The target is an HPt domain-containing protein from Idiomarina.

Target sequence: MNDSNPALIDFEQGLRHCDQQMHTYHAVLQAFCEQYADSVLFDHSAPDQAIIHELHSLKGLSATIGAQPLSTAAATLFHNWTTLDKSKRTNHLVDLQVHINAVIKQVNHYLTQNC

Starting binder: MQVRSEEVRIGGKRYERISVVGDPDDPDEVDQVRDVALMLAKHLGIDPDDPDLYDPTFQTDPEGRPLFVILLYPRLN

The structures are predictions, and every binding outcome is inferred from them rather than measured.

The first design mutates the binder with p.Met39Thr and p.Leu40Tyr. In its first helix, Met39 rests on target Ala31, Gln35 and Leu61, and Leu40 on target Val28. The design scores below the starting binder, which remains the parent sequence. Tyr40 adds target Ala27, but Thr39 loses Ala31, and two hydrogen bonds elsewhere disappear. Threonine may be too short to cover this patch, though either mutation could be responsible.

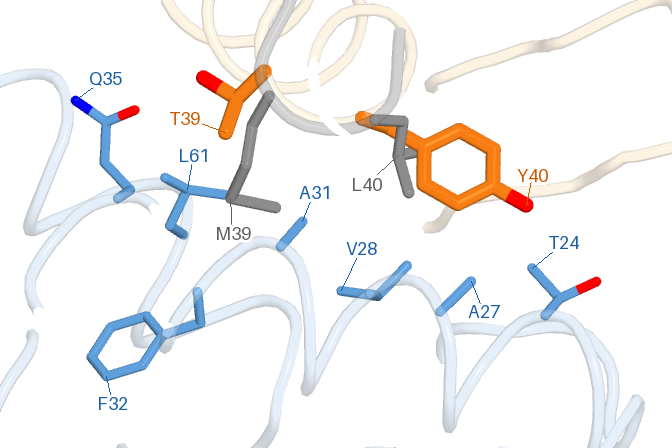
Binder p.Met39Thr and p.Leu40Tyr near target Val28, Ala31 and Leu61, with old side chains gray, new ones orange and target residues blue. Each close-up shows one of several predicted models, with close polar atoms joined by dashes; some don't hold up in repeat predictions, and the text doesn't count them.

Next come p.Glu16Asn, p.Leu40Ile and p.His43Phe. Glu16 hydrogen-bonds to target His23 and Leu40 touches Val28, while His43 lies against target Ala27, Gln30, Ala31 and Glu34, bonding to Gln30 and Glu34. By the model, this design is far less likely to bind. No reliable pose emerges, perhaps partly because phenylalanine cannot replace histidine's hydrogen bonds.

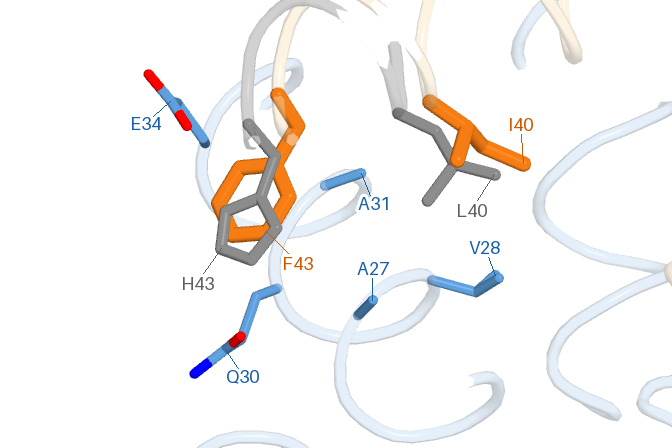
Binder p.His43Phe and p.Leu40Ile beside target Val28, Gln30 and Glu34.

With p.Asp28Asn and p.Leu40Asn, the residues replaced are an aspartate grazing target His56 and Lys59 and the leucine on target Val28. The result scores far below the parent sequence. Its placement is uncertain, but losing a negative charge near Lys59, or shortening the reach toward Val28, could matter.

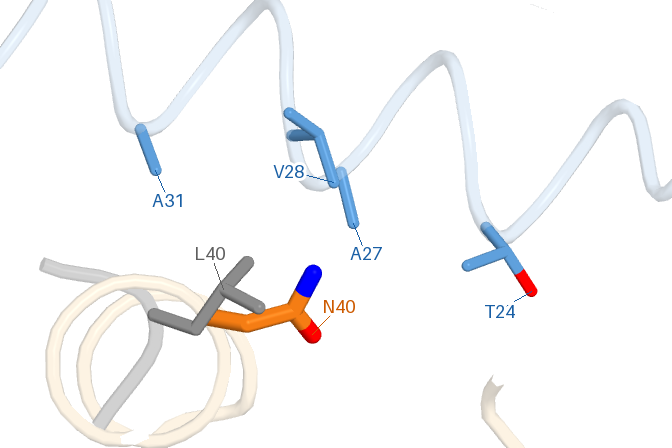
Binder p.Leu40Asn superposed near target Ala27, Val28 and Ala31.

In the binder's first strand, p.Gln2Leu and p.Val3Ile come together. Gln2 leans on target His17, and Val3 pairs backbones with His17 while touching target Thr24 and Val28. The model finds this design far more likely to bind, and it becomes the parent sequence. Leu2 meets target Asp19, and Ile3 keeps the backbone bond while packing against target Cys18. Binder Gln32 also trades target His56 for hydrogen bonds to Thr64 and the Gly60 backbone. Isoleucine is larger than valine but likewise favors strands, so it may seat the binder better, although neither mutation is tested alone.

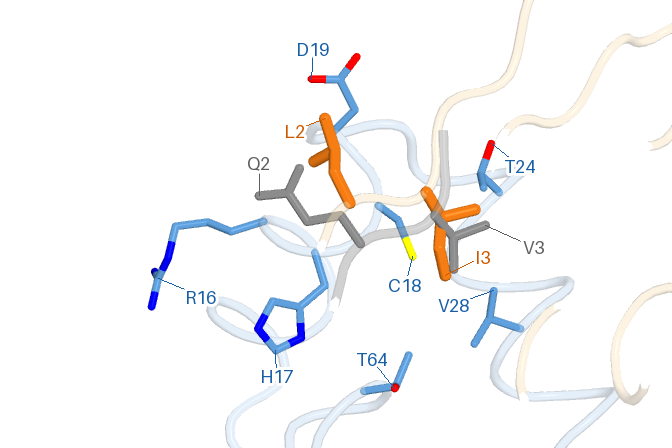
Binder p.Val3Ile and p.Gln2Leu beside target His17, Cys18 and Asp19.

Then p.Leu2Lys, p.Ser5Asn and p.His43Val alter the contact with target Asp19, a backbone hydrogen bond to target Gln21, and the histidine bonded to target Glu34. This design lands far below the parent sequence. The model cannot place it with confidence. Valine offers Glu34 no bonding partner, which is one possible cause.

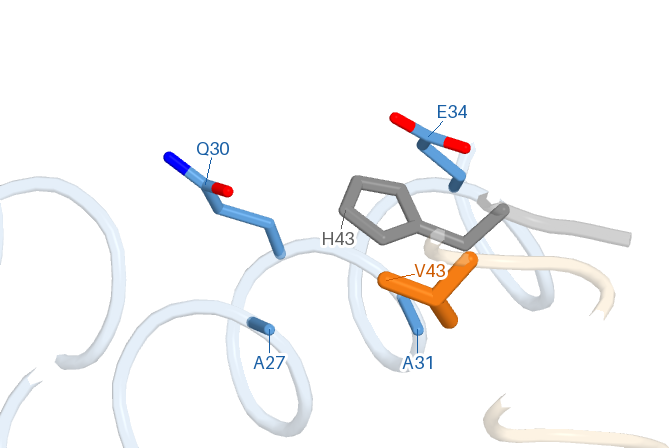
Binder p.His43Val superposed near target Ala27, Gln30, Ala31 and Glu34.

Another design combines p.Leu2Met, p.Ile3Arg and p.Val36Ala. Leu2 touches target Asp19, Ile3 sits on His17 and Cys18, and Val36 covers target Leu61 and Thr64. Binding is far less likely, by the model. There is no dependable pose, plausibly because both Ile3 and Val36 give up snug hydrophobic packing.

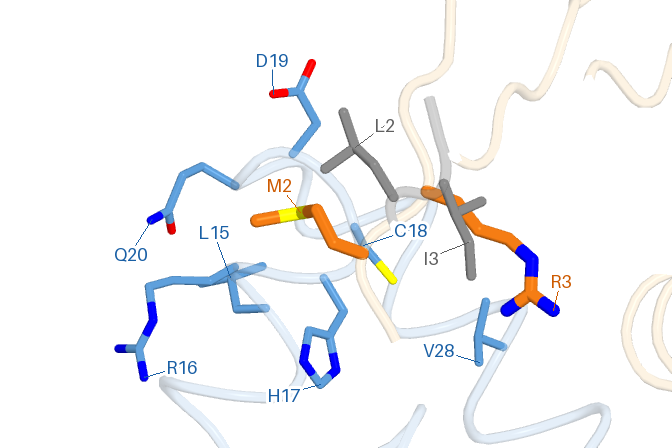
Binder p.Ile3Arg and p.Leu2Met superposed near target His17, Cys18 and Asp19.

The mutations p.Leu2Met, p.Arg4Pro and p.Asp31Asn affect two residues touching target Asp19 and one touching target His56. They score far below the parent sequence. The binder shifts, Met2 and Pro4 find no lasting contact, and binder Val21 takes over backbone pairing with target His17. Proline lacks an amide hydrogen and probably distorts the first strand.

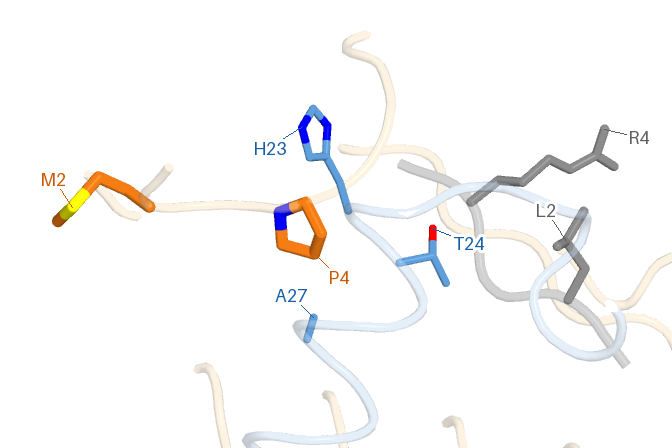
Binder p.Leu2Met and p.Arg4Pro superposed near target His23, Thr24 and Ala27.

The following design carries p.Asp35Val, p.Leu40Ile and p.His43Asn. Asp35 hydrogen-bonds to target Ser57 and touches Leu61, Leu40 meets Val28, and His43 bonds to Glu34. The model rates binding far less likely. No convincing complex forms. Valine cannot bond to Ser57 through its side chain, and two new beta-branched residues may also strain the helix.

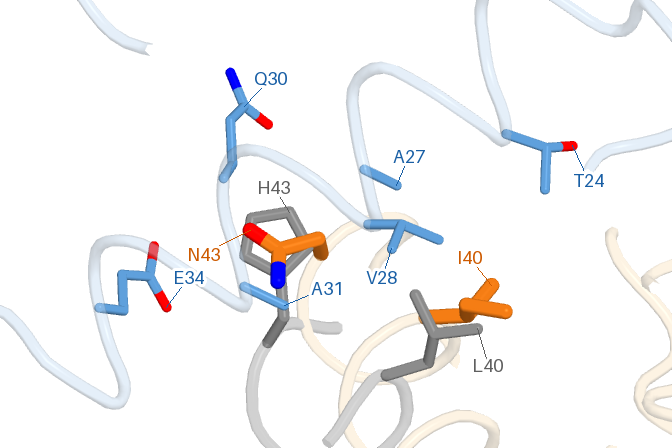
Binder p.His43Asn and p.Leu40Ile beside target Val28, Ala31 and Glu34.

Next, p.Asp31Glu and p.His43Gln change the residues lying against target His56 and against the Ala27 to Glu34 stretch. The pair scores far below the parent sequence. Gln43 keeps the Glu34 hydrogen bond, but Glu31 has no stable contact and binder Ser5 loses target Gln21. Histidine's ring may supply packing that glutamine cannot, though the contacts hardly explain so large a drop.

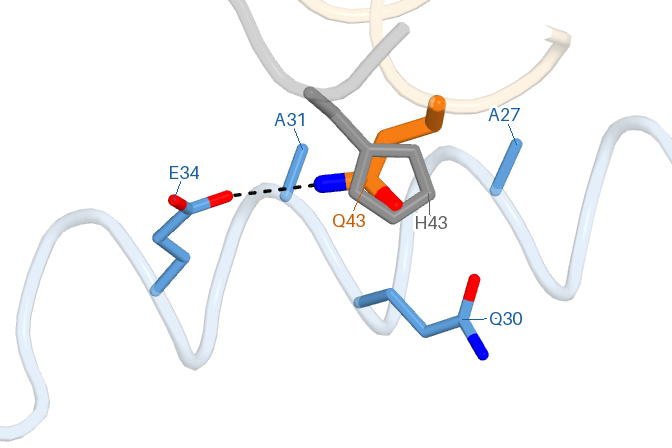
Binder p.His43Gln facing target Ala27, Gln30, Ala31 and Glu34.

With p.Leu2Arg and p.Asp35Glu, the contacts involved are target Asp19 for the leucine and target Ser57 and Leu61 for the aspartate. By the model, the design is much less likely to bind. Arg2 only brushes target Arg16 and His17. Glu35 still bonds to Ser57 but leaves Leu61, and binder Gln32 loses both hydrogen bonds, suggesting that the longer acid nudges the helix out of place.

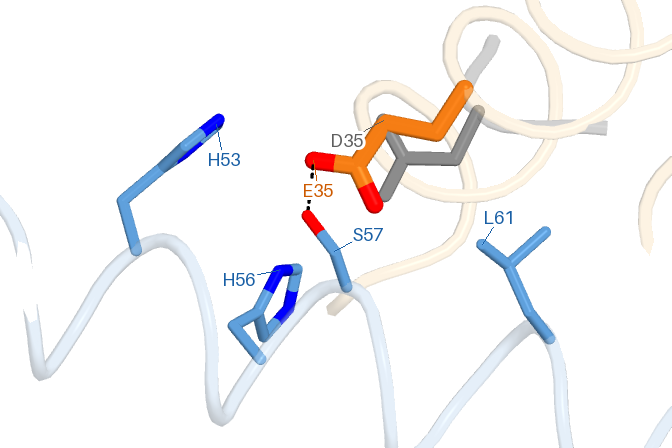
Binder p.Asp35Glu near target His56, Ser57 and Leu61.

Now take p.Asp35Ala, p.His43Gln and p.Thr57Glu. Asp35 and His43 bond to target Ser57 and Glu34, whereas binder Thr57 has no regular target contact. This combination scores far below the parent sequence. Ala35 scarcely reaches Ser57, Gln43 retains only target Ala27 and Ala31, and Glu57 stays out of contact. Binder Gln32 loses its bonds too, so the helix seems short of polar anchors.

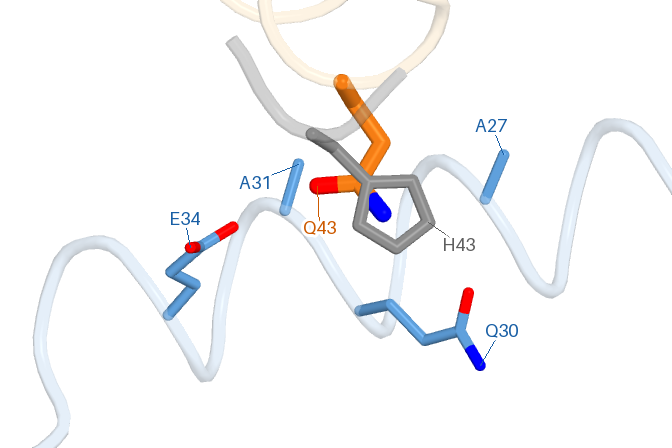
Binder p.His43Gln alongside target Ala27, Ala31 and Glu34.

Within the same helix come p.Gln32Arg, p.Asp35Gly and p.Leu40Asn. The old residues engage target Gly60 and Thr64, Ser57 and Leu61, and Val28, respectively. The model considers binding far less likely. It finds no trustworthy pose. Arginine may crowd the surface at Gly60, while glycine removes a bonding side chain and tends to loosen helices.

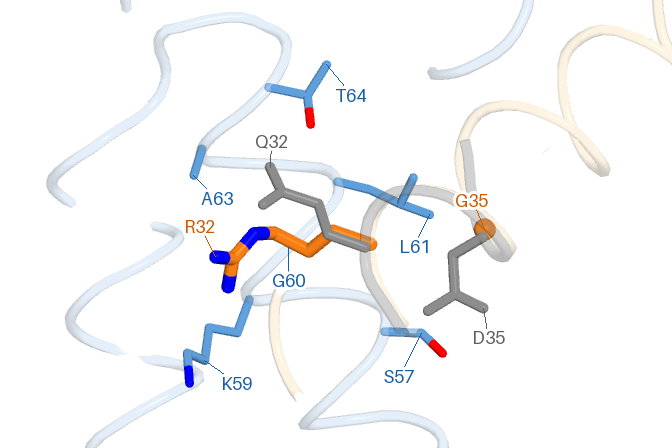
Binder p.Gln32Arg and p.Asp35Gly superposed near target Ser57, Gly60 and Thr64.

The next mutations are p.Leu2His, p.Asp31Glu and p.Leu40Gln, at residues touching target Asp19, His56 and Val28, respectively. This design scores above the parent sequence and replaces it. His2 just grazes target His17, Glu31 and Gln40 keep their predecessors' partners, and binder Glu16 loses its bond to target His23. These contacts don't explain the gain. Still, Gln40 shows that a polar residue can serve beside Val28, perhaps by packing with its methylene groups.

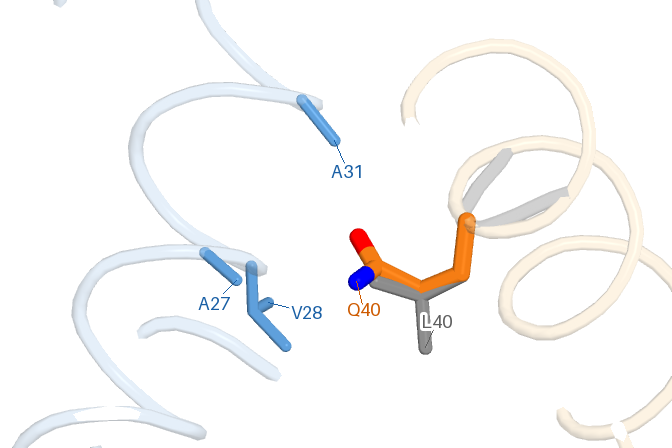
Binder p.Leu40Gln beside target Ala27, Val28 and Ala31.

From there, p.Glu31Asp, p.Asp35Arg and p.His43Asn replace residues contacting target His56, Ser57 and Glu34, respectively. The outcome is far below the new parent sequence. The binder docks differently, with Asp31 out of contact, Arg35 on target Thr24, and Asn43 at target His17 and Thr64. A long cation probably cannot occupy the aspartate's place at Ser57.

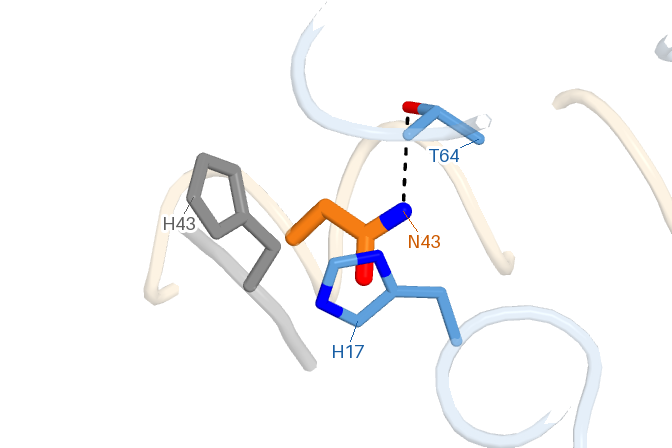
Binder p.His43Asn superposed near target His17 and Thr64.

Another pair is p.Arg4Gln and p.Asp35Leu. Arg4 forms a salt bridge with target Asp19, and Asp35 bonds to target Ser57. This design is far less likely to bind, by the model. Its pose is unresolved. Leucine is close to aspartate in shape, so the missing polar group may matter, as may the lost charge opposite Asp19.

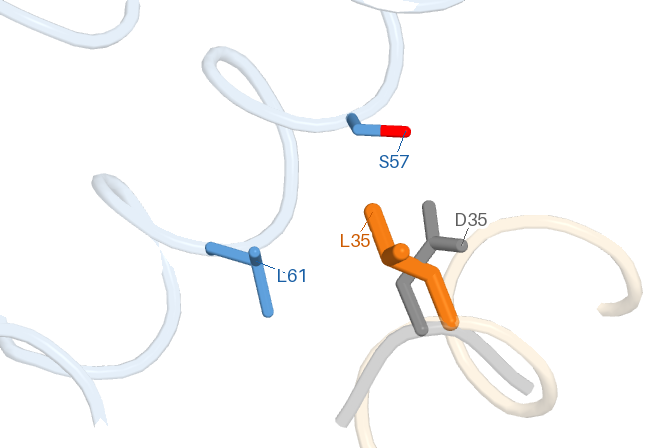
Binder p.Asp35Leu superposed near target Ser57 and Leu61.

Then come p.Ile3Pro, p.Asp28Ala and p.Asp35Arg. Ile3 pairs with target His17 and packs on Cys18 and Thr24, Asp28 now bonds to target His56 and forms a salt bridge with Lys59, and Asp35 holds Ser57. The design scores far below the parent sequence. No clear pose remains, likely because proline disrupts strand pairing while two acidic anchors vanish.

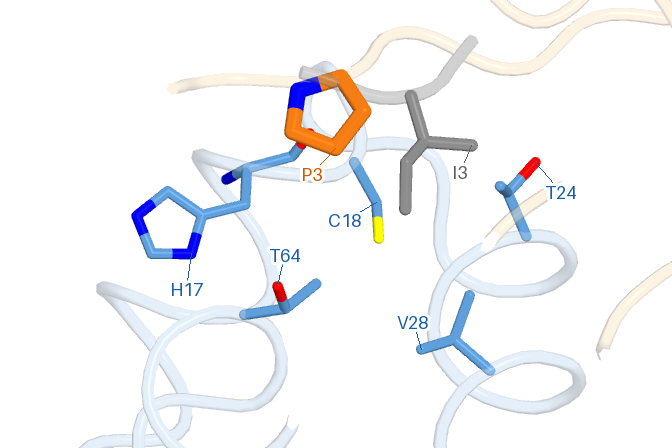
Binder p.Ile3Pro superposed near target His17, Cys18 and Thr24.

With p.Ile3Leu, p.Ser5Ile and p.Glu16Gln, the changes fall on the isoleucine at target His17, Cys18 and Thr24, the serine bonded to target Gln21, and a glutamate skimming target His23. By the model, binding becomes far less likely. Both backbone bonds survive and Ile5 adds target His23 and Thr24, but Leu3 loses its packing and Gln16 has no steady partner. The shape of the side chain at position 3 may therefore count, beyond its hydrophobicity.

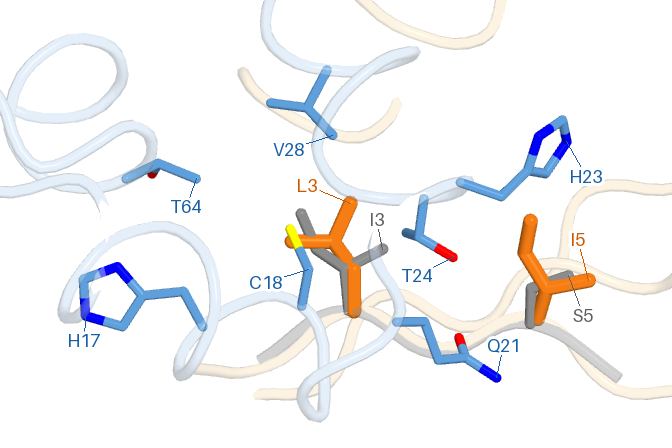
Binder p.Ile3Leu and p.Ser5Ile near target His17, Cys18, Gln21 and Thr24.

The best design carries p.Gln2His, p.Val3Ile, p.Asp31Glu and p.Leu40Gln. It scores far above the start, with a confidently predicted interface.

Final binder: MHIRSEEVRIGGKRYERISVVGDPDDPDEVEQVRDVALMQAKHLGIDPDDPDLYDPTFQTDPEGRPLFVILLYPRLN

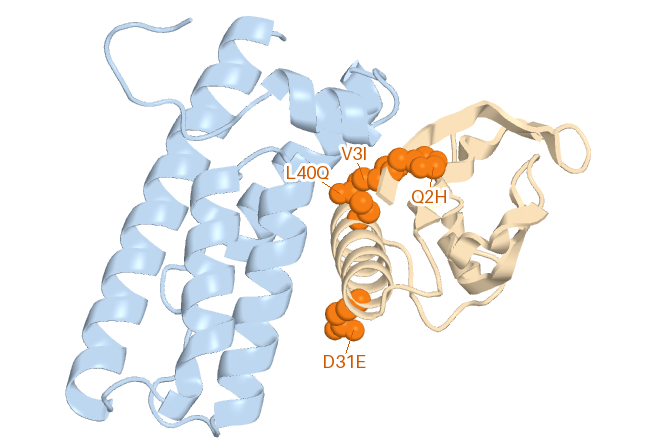
The final complex, with the target pale blue, the binder pale orange and the mutated side chains as orange spheres.

The predictions favor a binder that grips this target with a strand and a helix, although mutations always come in groups and individual preferences are inferred. The strand should offer backbone bonds to target His17 and Gln21, with Ile3 against target Cys18 and Thr24 and Arg4 opposite target Asp19.

Along the helix, the model favors acidic residues at binder positions 28 and 31 near target His56, with the first also reaching Lys59. It also favors Gln32 for target Gly60 and Thr64, and the short acid Asp35 for target Ser57. Hydrophobic Val36 and Met39 cover target Leu61, and His43 both packs on target Ala27 and Ala31 and bonds to Glu34. Positions 2 and 40 have some latitude, accepting leucine or a suitable polar residue.

Avoid proline in the first strand, and be wary of replacing Ile3, Asp35 or His43, since every design that does so is predicted to be far less likely to bind.